# Designing a minibinder against an Acidiferrobacter DUF302 domain-containing protein

Target, the DUF302 domain-containing protein from Acidiferrobacter: MRRTAVMRRFLIGAAFALGTVGTCYAHNPLNAIQGPHIDLDKTIIKVPLAKGVSPKSALQAMKIEADTVNMKYVGDLQLSKQLKNMGIKSGVLTVYEFCSPPIAHLMVDADPAFAAYLPCRITMVAAGGRVWLEMLNLNMIIDGAHLKGKLRTQALRVRDDLDSILWAGAKGNW

Starting binder: SEEEVQKLFDELQAEFYKVLKSSDEEKEEFAAILRAAAEKLREKNPEFAQVLEFMADFLERKAARRRRQ

Folding the sequences together gives this model.
């Protein structure tokens, strides 16, 4: 408890120091640049791999956590490999597929539209000098479709399980 | 600087993993720190700010789930 409180005060001070530099010239409202459009960053959840975590270590940690939360790792799509075969340079770009078959069955029985969201996917992508894990923001779907009752409960369980898998992969030694 | 922002983010991410194993009170306290850091970083690095908000959301959900038990 006291160790976290000390780190908390230190991190607050560092954040304030960073907030005072270079902002006086950046009054361009990014939210007004294009007018109405879909903000892609709002449609996904993404986290970078922690320093020193390799793609291999990230995948291993995701598989371990998936087994822990009773989600099946069902396969992957090696998109960067396909790009390389076409002569196109690419950093890592791999889709990892996860499924809870009983929950997927329940969701599709309630509404066949959910079949288009299957399987749940976490994508590893190189961008901006880091490797990221990205997935759909399930809260947007759960809230935007106004899911209720058992459907909502099961969708929130999948969201929580995928969040755990995502963080395990980002840490690499969960 | 950008280097300072990268270092701060990496330190916050490392602390996040430690806080996941801590008490519900510590989770709520660190979630507040993460949200404050996200606000300060939102203009300079909105990408990291979004990740910090996700960390805070995750900690808050973990703490809320345990309160119901």
């Amino acid at each position: 408890m006291r160790r976290t409180a000390v780190m908390r005060r230190f991190l607050i001070g560092a954040a304030f120091a960073l907030g005072t530099v270079g902002t006086c010239y950046a009054h361009n409202p990014l939210n007004a640049i294009q007018g109405p459009h879909i903000d892609l960053d709002k449609t996904i959840i993404k986290v970078p791999l922690a320093k020193g975590v390799s793609p291999k270590s990230a995948l291993q940690a995701m598989k371990i956590e998936a087994d822990t939360v009773n989600m099946k790792y069902v396969g992957d799509l090696q998109l960067s490999k396909q790009l390389k075969n076409m002569g196109i340079k690419s950093g890592v770009l791999t889709v990892y597929e996860f499924c809870s078959p009983p929950i997927a069955h329940l969701m599709v029985d309630a509404d066949p539209a959910f079949a288009a969201y299957l399987p749940c996917r976490i994508t590893m992508v190189a961008a901006g000098g880091r490797v990221w894990l990205e997935m759909l923001n399930l809260n947007m779907i759960i809230d935007g479709a106004h899911l209720k009752g058992k459907l909502r409960t099961q969708a929130l369980r999948v969201r929580d399980d995928l969040d755990s898998i995502l963080w395990a992969g980002a840490k690499g030694n969960w | 600087s950008e280097e300072e922002v990268q270092k701060l983010f990496d330190e916050l991410q490392a602390e996040f993993y430690k806080v996941l194993k801590s008490s519900d009170e510590e989770k709520e306290e660190f979630a507040a720190i993460l949200r404050a850091a996200a606000e300060k970083l939102r203009e300079k690095n909105p990408e990291f700010a979004q990740v910090l908000e996700f960390m805070a959301d995750f900690l808050e959900r973990k703490a809320a789930r345990r309160r119901r038990q």

All structures and binding outcomes described here came from computation, not from experiments.

## Aromatic positions on binder helices 1 and 3

The first mutant, Tyr17Phe, had higher predicted affinity than the starting binder. On helix 1, Tyr17 had rested against target Trp167, Lys171 and Trp174 and hydrogen-bonded to the Lys171 backbone. Phenylalanine gave up that bond and Trp174, kept the other contacts and added Ala170. A fully nonpolar ring probably suited this patch better, and the mutant became the baseline.

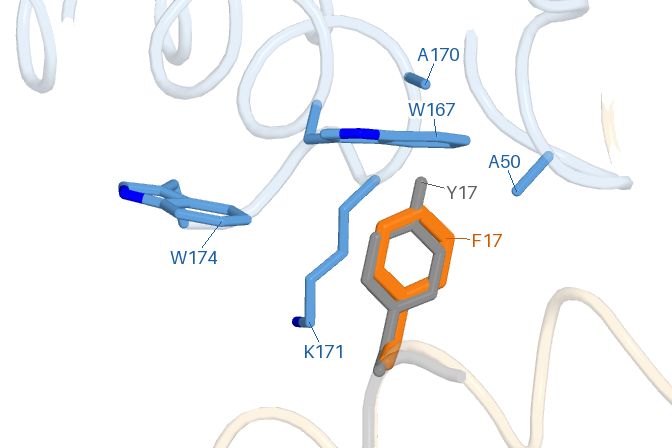
Tyr17Phe near target Trp167, Ala170, Lys171 and Trp174, with the old side chain gray, the new one orange and target residues blue. Each close-up shows one of several predicted models, with close polar atoms joined by dashes; the discussion ignores those that don't recur across predictions.

Phe58Met, on helix 3, brought a large predicted loss. The ring had covered target Asp163, Ser164 and Trp167, whereas methionine missed Asp163. The binder also moved, breaking its Gln6 hydrogen bond to target Arg130 and its Glu47 salt bridge to target Lys46. A flexible chain may have braced this target helix less well than a flat ring.

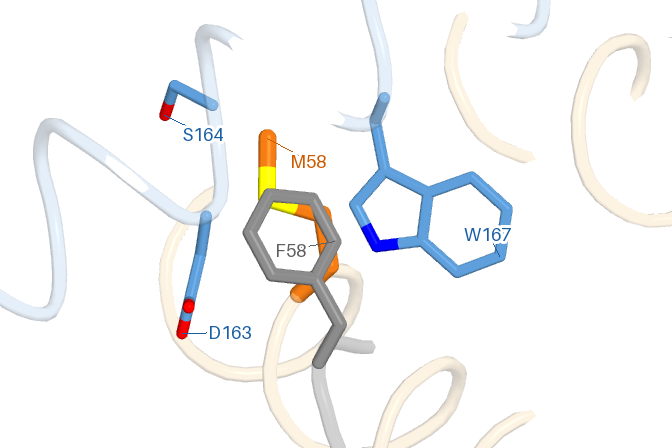
Phe58Met beside target Asp163, Ser164 and Trp167.

Predicted affinity was also far lower with Phe9Trp. Phe9, on helix 1, had leaned on target Pro48, and tryptophan additionally reached Arg130 and Trp132. However, the binder repositioned, separating its Gln13, Phe48 and Val51 from target Ala50, Trp132 and Val47, respectively. The larger ring seemed to gain contacts at its neighbors' expense.

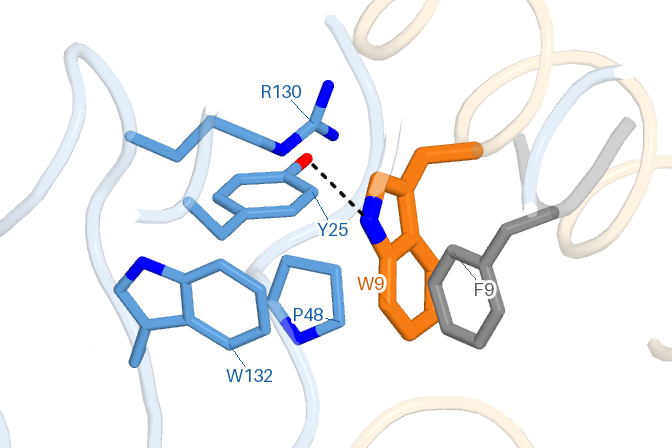
Phe9Trp near target Pro48, Arg130 and Trp132, with the old binder overlaid on the new pose.

## The central hydrophobic patch and its polar rim

Gln6Leu/Phe17Arg/Phe54Gln caused a large predicted loss, and the binder could not be placed reliably. The changes removed the Gln6 hydrogen bond to target Arg130 and both rings. Phe54, on helix 3, had spanned target Ile45, Val47, Asp163, Leu166 and Trp167. Putting polar groups on such greasy surfaces was a plausible cause, though no change was isolated.

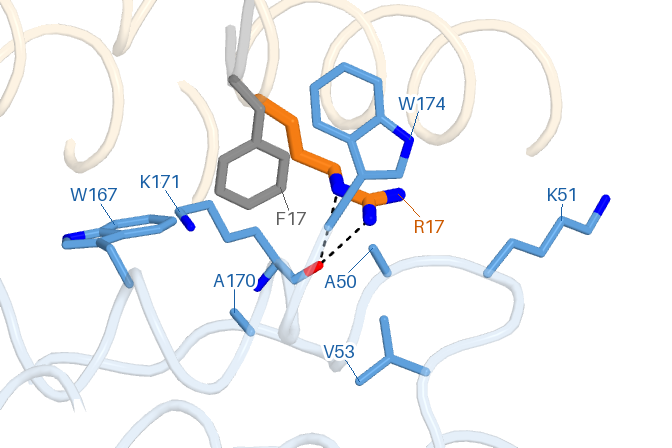
Phe17Arg near target Trp167, Ala170 and Lys171.

For Gln6Glu/Gln13Glu/Met55Lys, predicted affinity was far lower, with no dependable binding mode. Binder Gln13 had hydrogen-bonded to the target's Pro48 backbone and touched Ala50, while binder Met55 lay against target Trp167. Glutamate cannot normally donate a hydrogen bond, and lysine brought charge to a nonpolar contact. Either could have contributed, as could the change facing target Arg130.

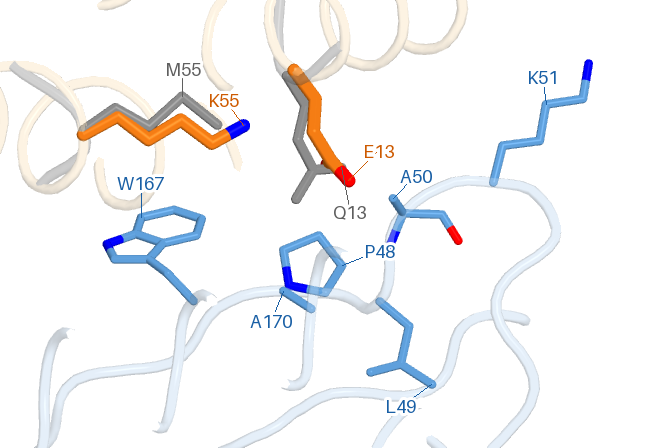
Gln13Glu and Met55Lys near target Pro48, Ala50 and Trp167, with the mutant overlaid on the earlier pose.

A large predicted loss followed Phe16Lys/Gln50His/Arg61His, whose placement was likewise uncertain. In the baseline, binder Phe16 touched target Trp167 and binder Gln50 only grazed target Asp41. Binder Arg61 formed salt bridges with target Asp160 and Asp163, despite the nearby positive charge of Arg159. Histidine, shorter and mostly neutral, was unlikely to replace those bridges, but the changes could not be judged separately.

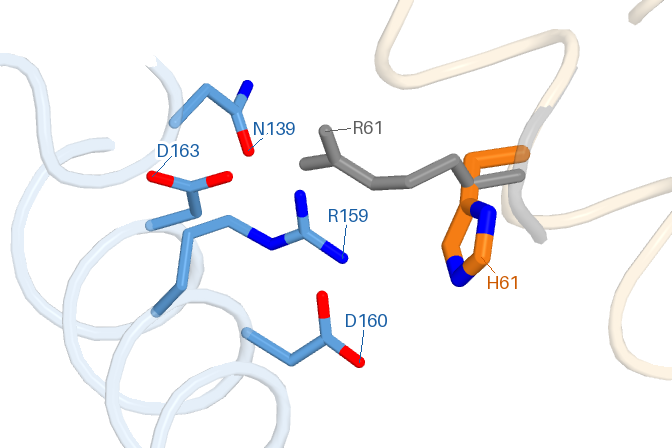
Arg61His near target Arg159, Asp160 and Asp163, with the mutant overlaid on the earlier pose.

Val51Asp alone left predicted affinity far lower and the complex without a convincing arrangement. The valine, on helix 3, had nestled against Val47 and Pro48 on a target strand. Burying a carboxylate there would mean stripping away its water with little in return, which likely explained the result.

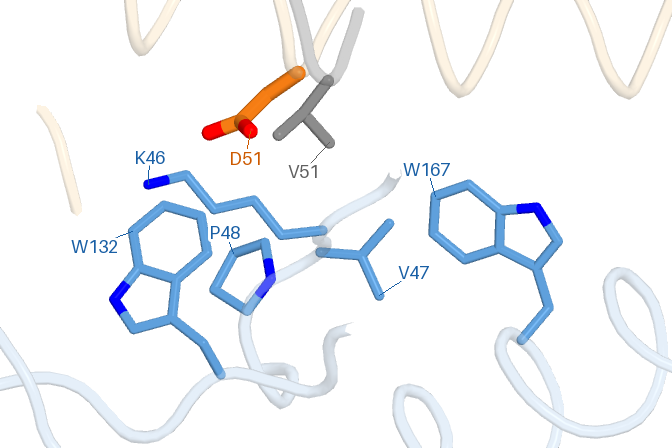
Val51Asp near target Val47, Pro48 and Trp132, with the mutant overlaid on the earlier pose.

## Contacts around target Pro48, Arg130 and Trp132

Phe9His gave a predicted loss. Histidine still met target Pro48, but binder Gln6, Gln13 and Glu47 lost contacts with target Arg130, Ala50 and Lys46, respectively, and new contacts elsewhere did not compensate. Together with the tryptophan result, this suggested that the site preferred phenylalanine's size and nonpolar character.

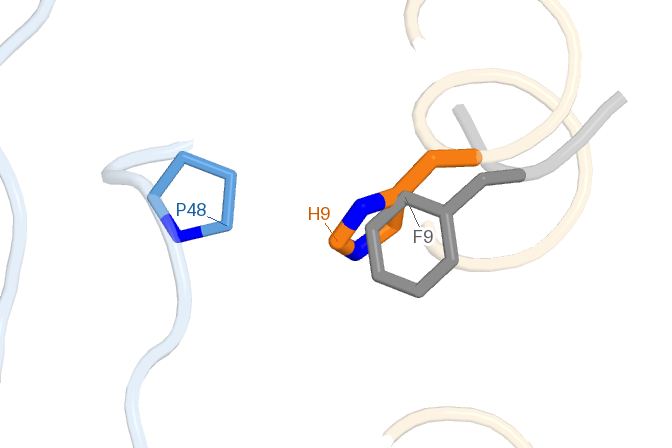
Phe9His beside target Pro48, with the old binder overlaid on the new pose.

Phe48His left predicted affinity about the same, and the baseline was retained. This helix 3 phenylalanine had touched target Trp132, while histidine only brushed Arg130 in a somewhat different binding position. That ring contact apparently contributed little.

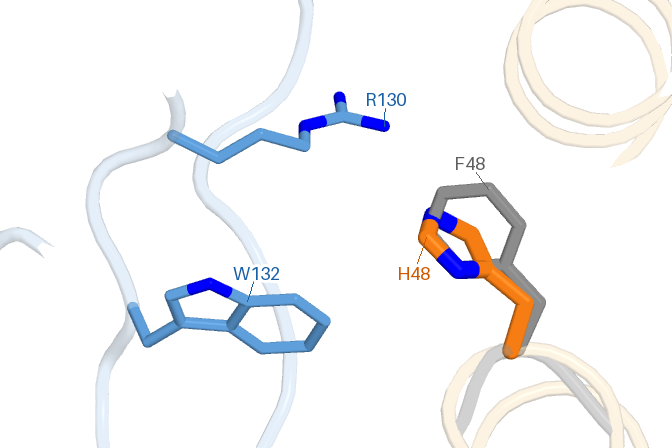
Phe48His near target Arg130 and Trp132, with the old binder overlaid on the new pose.

Asp10Ser/Val51Ile/Lys62Arg was also neutral in the predictions and was not carried forward. Serine gave up the Asp10 salt bridge to target Arg130. Isoleucine kept target Val47 and Pro48 and added Trp132, and arginine turned a faint contact with target Ser164 into a hydrogen bond. Meanwhile, binder Glu47 and Phe48 lost packing against target Lys46 and Trp132. These effects may have cancelled, or each may have been small.

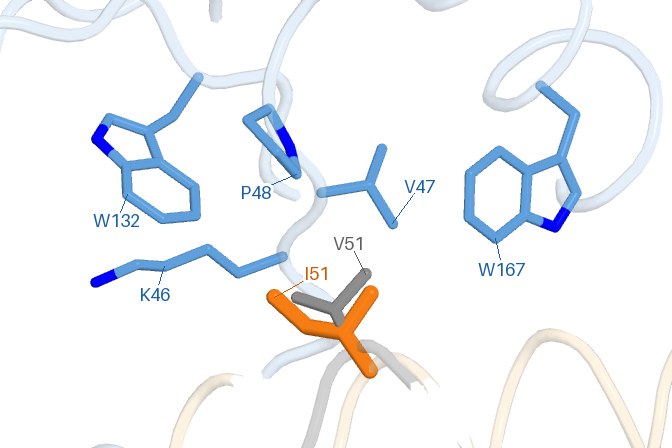
Val51Ile near target Val47, Pro48 and Trp132.

With Gln13Leu, predicted affinity was lower. Leucine touched target Pro48 and Ala50 but could not reproduce glutamine's hydrogen bond to the Pro48 backbone. The binder settled differently, its Phe48 and Val51 leaving target Trp132 and Val47. That hydrogen bond may have helped keep the surfaces aligned.

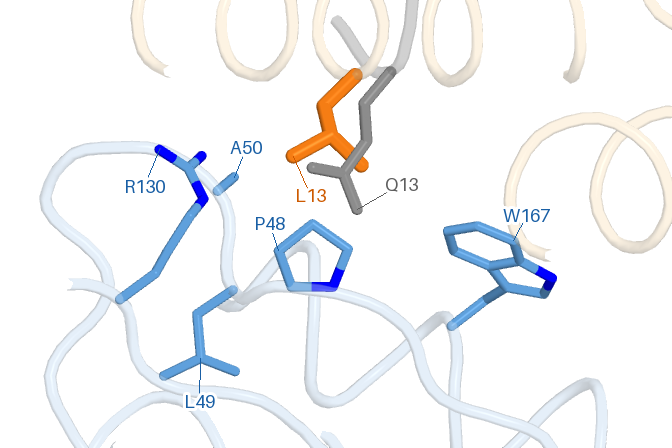
Gln13Leu near target Pro48 and Ala50, with the old binder overlaid on the new pose.

## The Trp167 helix and the flanking charges

Gln13Met/Met55His/Arg61Tyr produced a large predicted loss and no trustworthy complex. The new side chains lacked the amide that had bonded to target Pro48, the nonpolar chain that had met Trp167, and the charge that had paired with Asp160 and Asp163. The leucine mutant made position 13 a suspect, but the blame could not be divided.

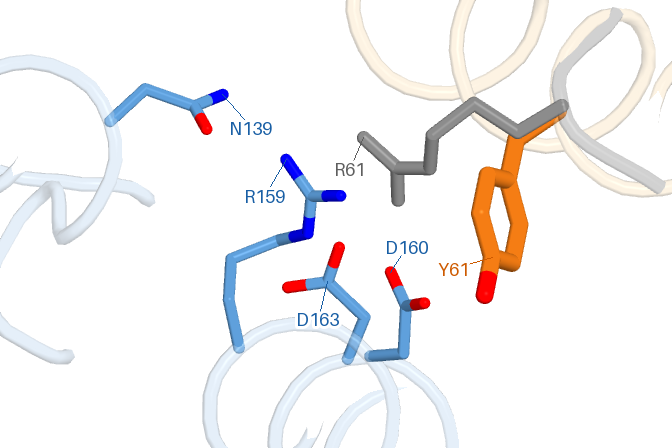
Arg61Tyr near target Arg159, Asp160 and Asp163, with the mutant overlaid on the earlier pose.

Phe17Leu made predicted affinity far lower. Leucine kept target Lys171 but lost Trp167 and Ala170, and a new hydrogen bond from binder Gln50 to the target's Asp41 backbone did not offset this. Hydrophobicity alone appeared insufficient at position 17.

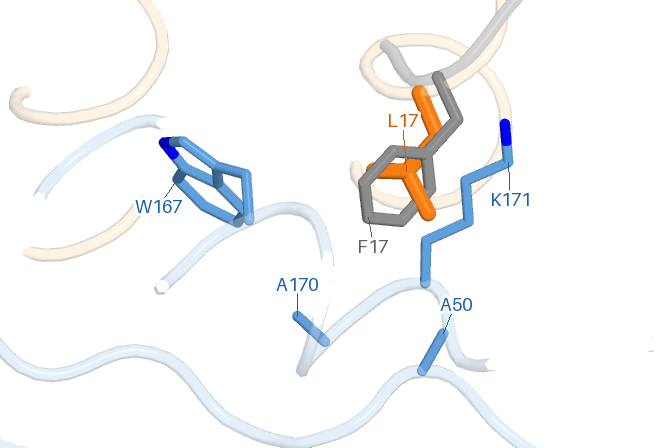
Phe17Leu near target Trp167, Ala170 and Lys171.

Gln6Ala made essentially no predicted difference, so the baseline stayed. Alanine on helix 1 hardly reached target Arg130, to which glutamine had hydrogen-bonded. That bond therefore looked dispensable, and its loss was probably not the main problem in earlier mutants.

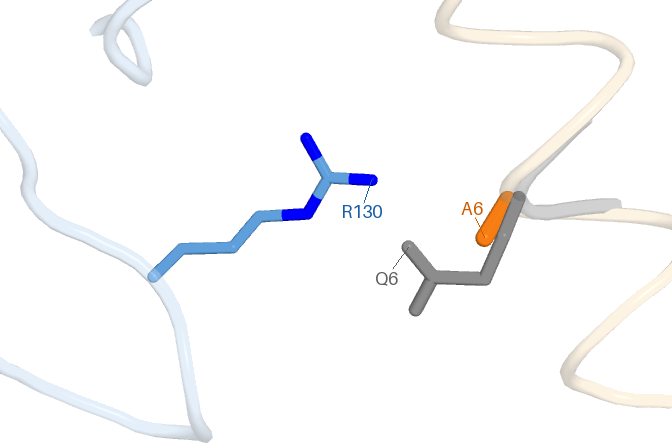
Gln6Ala beside target Arg130.

The outcome of Phe16Pro/Phe54Ile/Met55Ala was a large predicted loss, with the binder's position left unresolved. Each original side chain had touched target Trp167, and each replacement was smaller. Proline could also have distorted helix 1, so thinner packing and a damaged fold were both possible explanations.

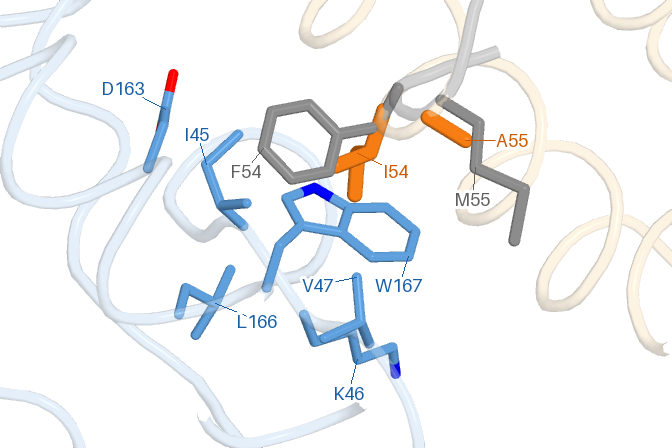
Phe54Ile and Met55Ala near target Ile45, Val47, Leu166 and Trp167.

Phe17Met came out far lower in predicted affinity. Methionine reached target Trp167, Ala170 and Lys171 just as phenylalanine had, while binder Gln6 lost its bond to target Arg130 and binder Gln50 gained one to the target's Asp41 backbone. The contacts did not explain so large a drop. Alongside leucine, the result suggested a need for a rigid, flat ring.

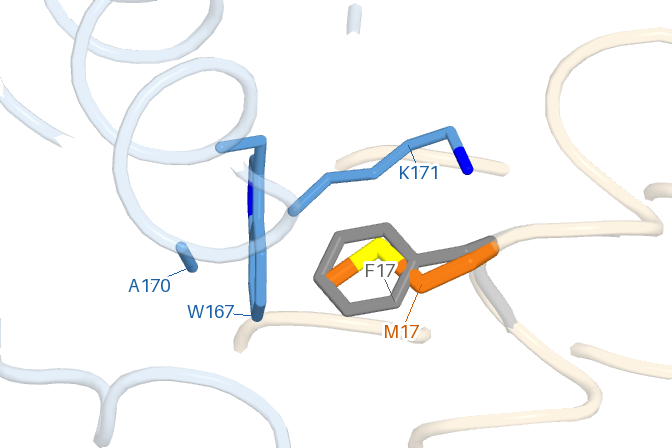
Phe17Met near target Trp167, Ala170 and Lys171, with the old binder overlaid on the new pose.

Gln6Asn/Gln50Arg/Phe58Tyr gave a predicted gain and became the baseline. Asparagine preserved the hydrogen bond to target Arg130. Arginine, on helix 3, lay against target Asp41 and formed a salt bridge where glutamine had made only glancing contact. Tyrosine kept a ring against target Asp163 and Trp167 but lost Ser164. The new charge pair was an appealing explanation, although none of these changes was tested alone.

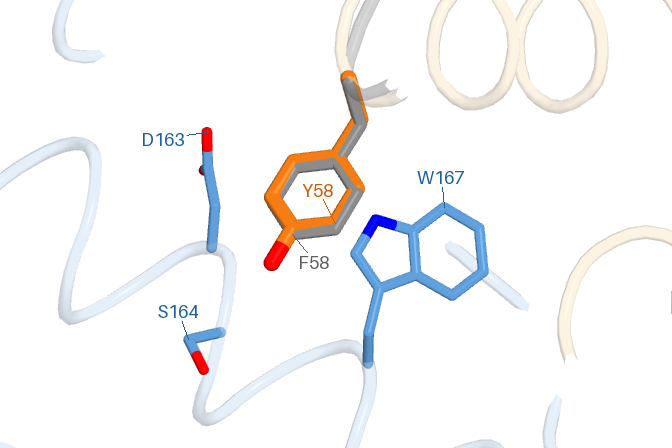
Phe58Tyr beside target Asp163, Ser164 and Trp167.

Glu47Asn/Phe48Val/Phe54Val showed a large predicted loss against that baseline. Asn47 lost glutamate's salt bridge to target Lys46 and its contact with Trp132, and binder Val48 made no stable contact. Val54 kept target Ile45 and Trp167 but no longer reached Val47, Asp163 or Leu166. The binder moved, and its Asn6 and Arg50 let go of target Arg130 and Asp41. Since position 48 had tolerated histidine, the other changes were likelier causes, though this remained unproven.

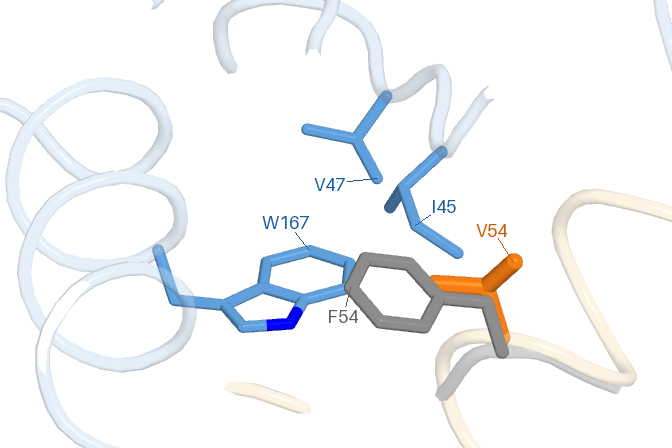
Phe54Val near target Ile45, Val47 and Trp167, with the old binder overlaid on the new pose.

## What the target favored in a binder

The best design carried Gln6Asn/Tyr17Phe/Gln50Arg/Phe58Tyr. Its predicted affinity was far higher than the starting binder's, and its interface was modelled with confidence.

Final binder: SEEEVNKLFDELQAEFFKVLKSSDEEKEEFAAILRAAAEKLREKNPEFARVLEFMADYLERKAARRRRQ

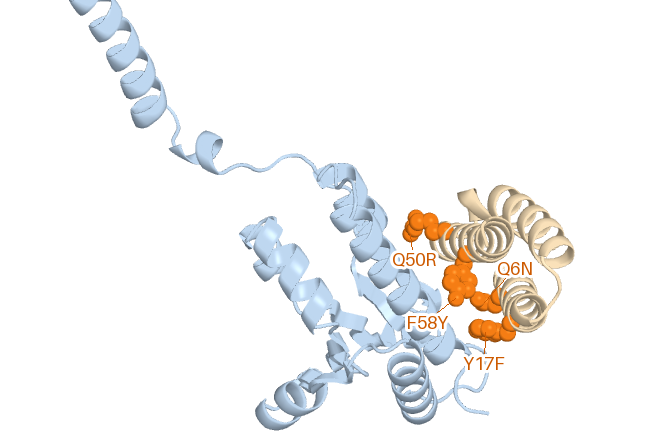
The whole final complex, with the target pale blue, the binder pale orange and side chains that differ from the start as orange spheres.

The predictions favored a hydrophobic center covering target Trp167 and the strand from Ile45 to Pro48. Single changes supported phenylalanine at binder positions 9 and 17, a ring at 58, a nonpolar side chain such as valine at 51, and glutamine at 13 to bond with the target's Pro48 backbone. Binder Phe16, Phe54 and Met55 also looked worth keeping, although they were only changed in combinations.

Around that center, the best model paired binder Asp10 with target Arg130, Glu47 with Lys46, Arg50 with Asp41, Arg61 with Asp160 and Asp163, and Arg65 with Asp160. The individual value of these salt bridges was not established. Binder positions 6 and 48 were the most clearly tolerant.

The predictions argued against burying charge at binder position 51, replacing the rings at 17 or 58 with flexible chains, making Phe9 larger or more polar, and trading the Gln13 hydrogen bond for nonpolar contact.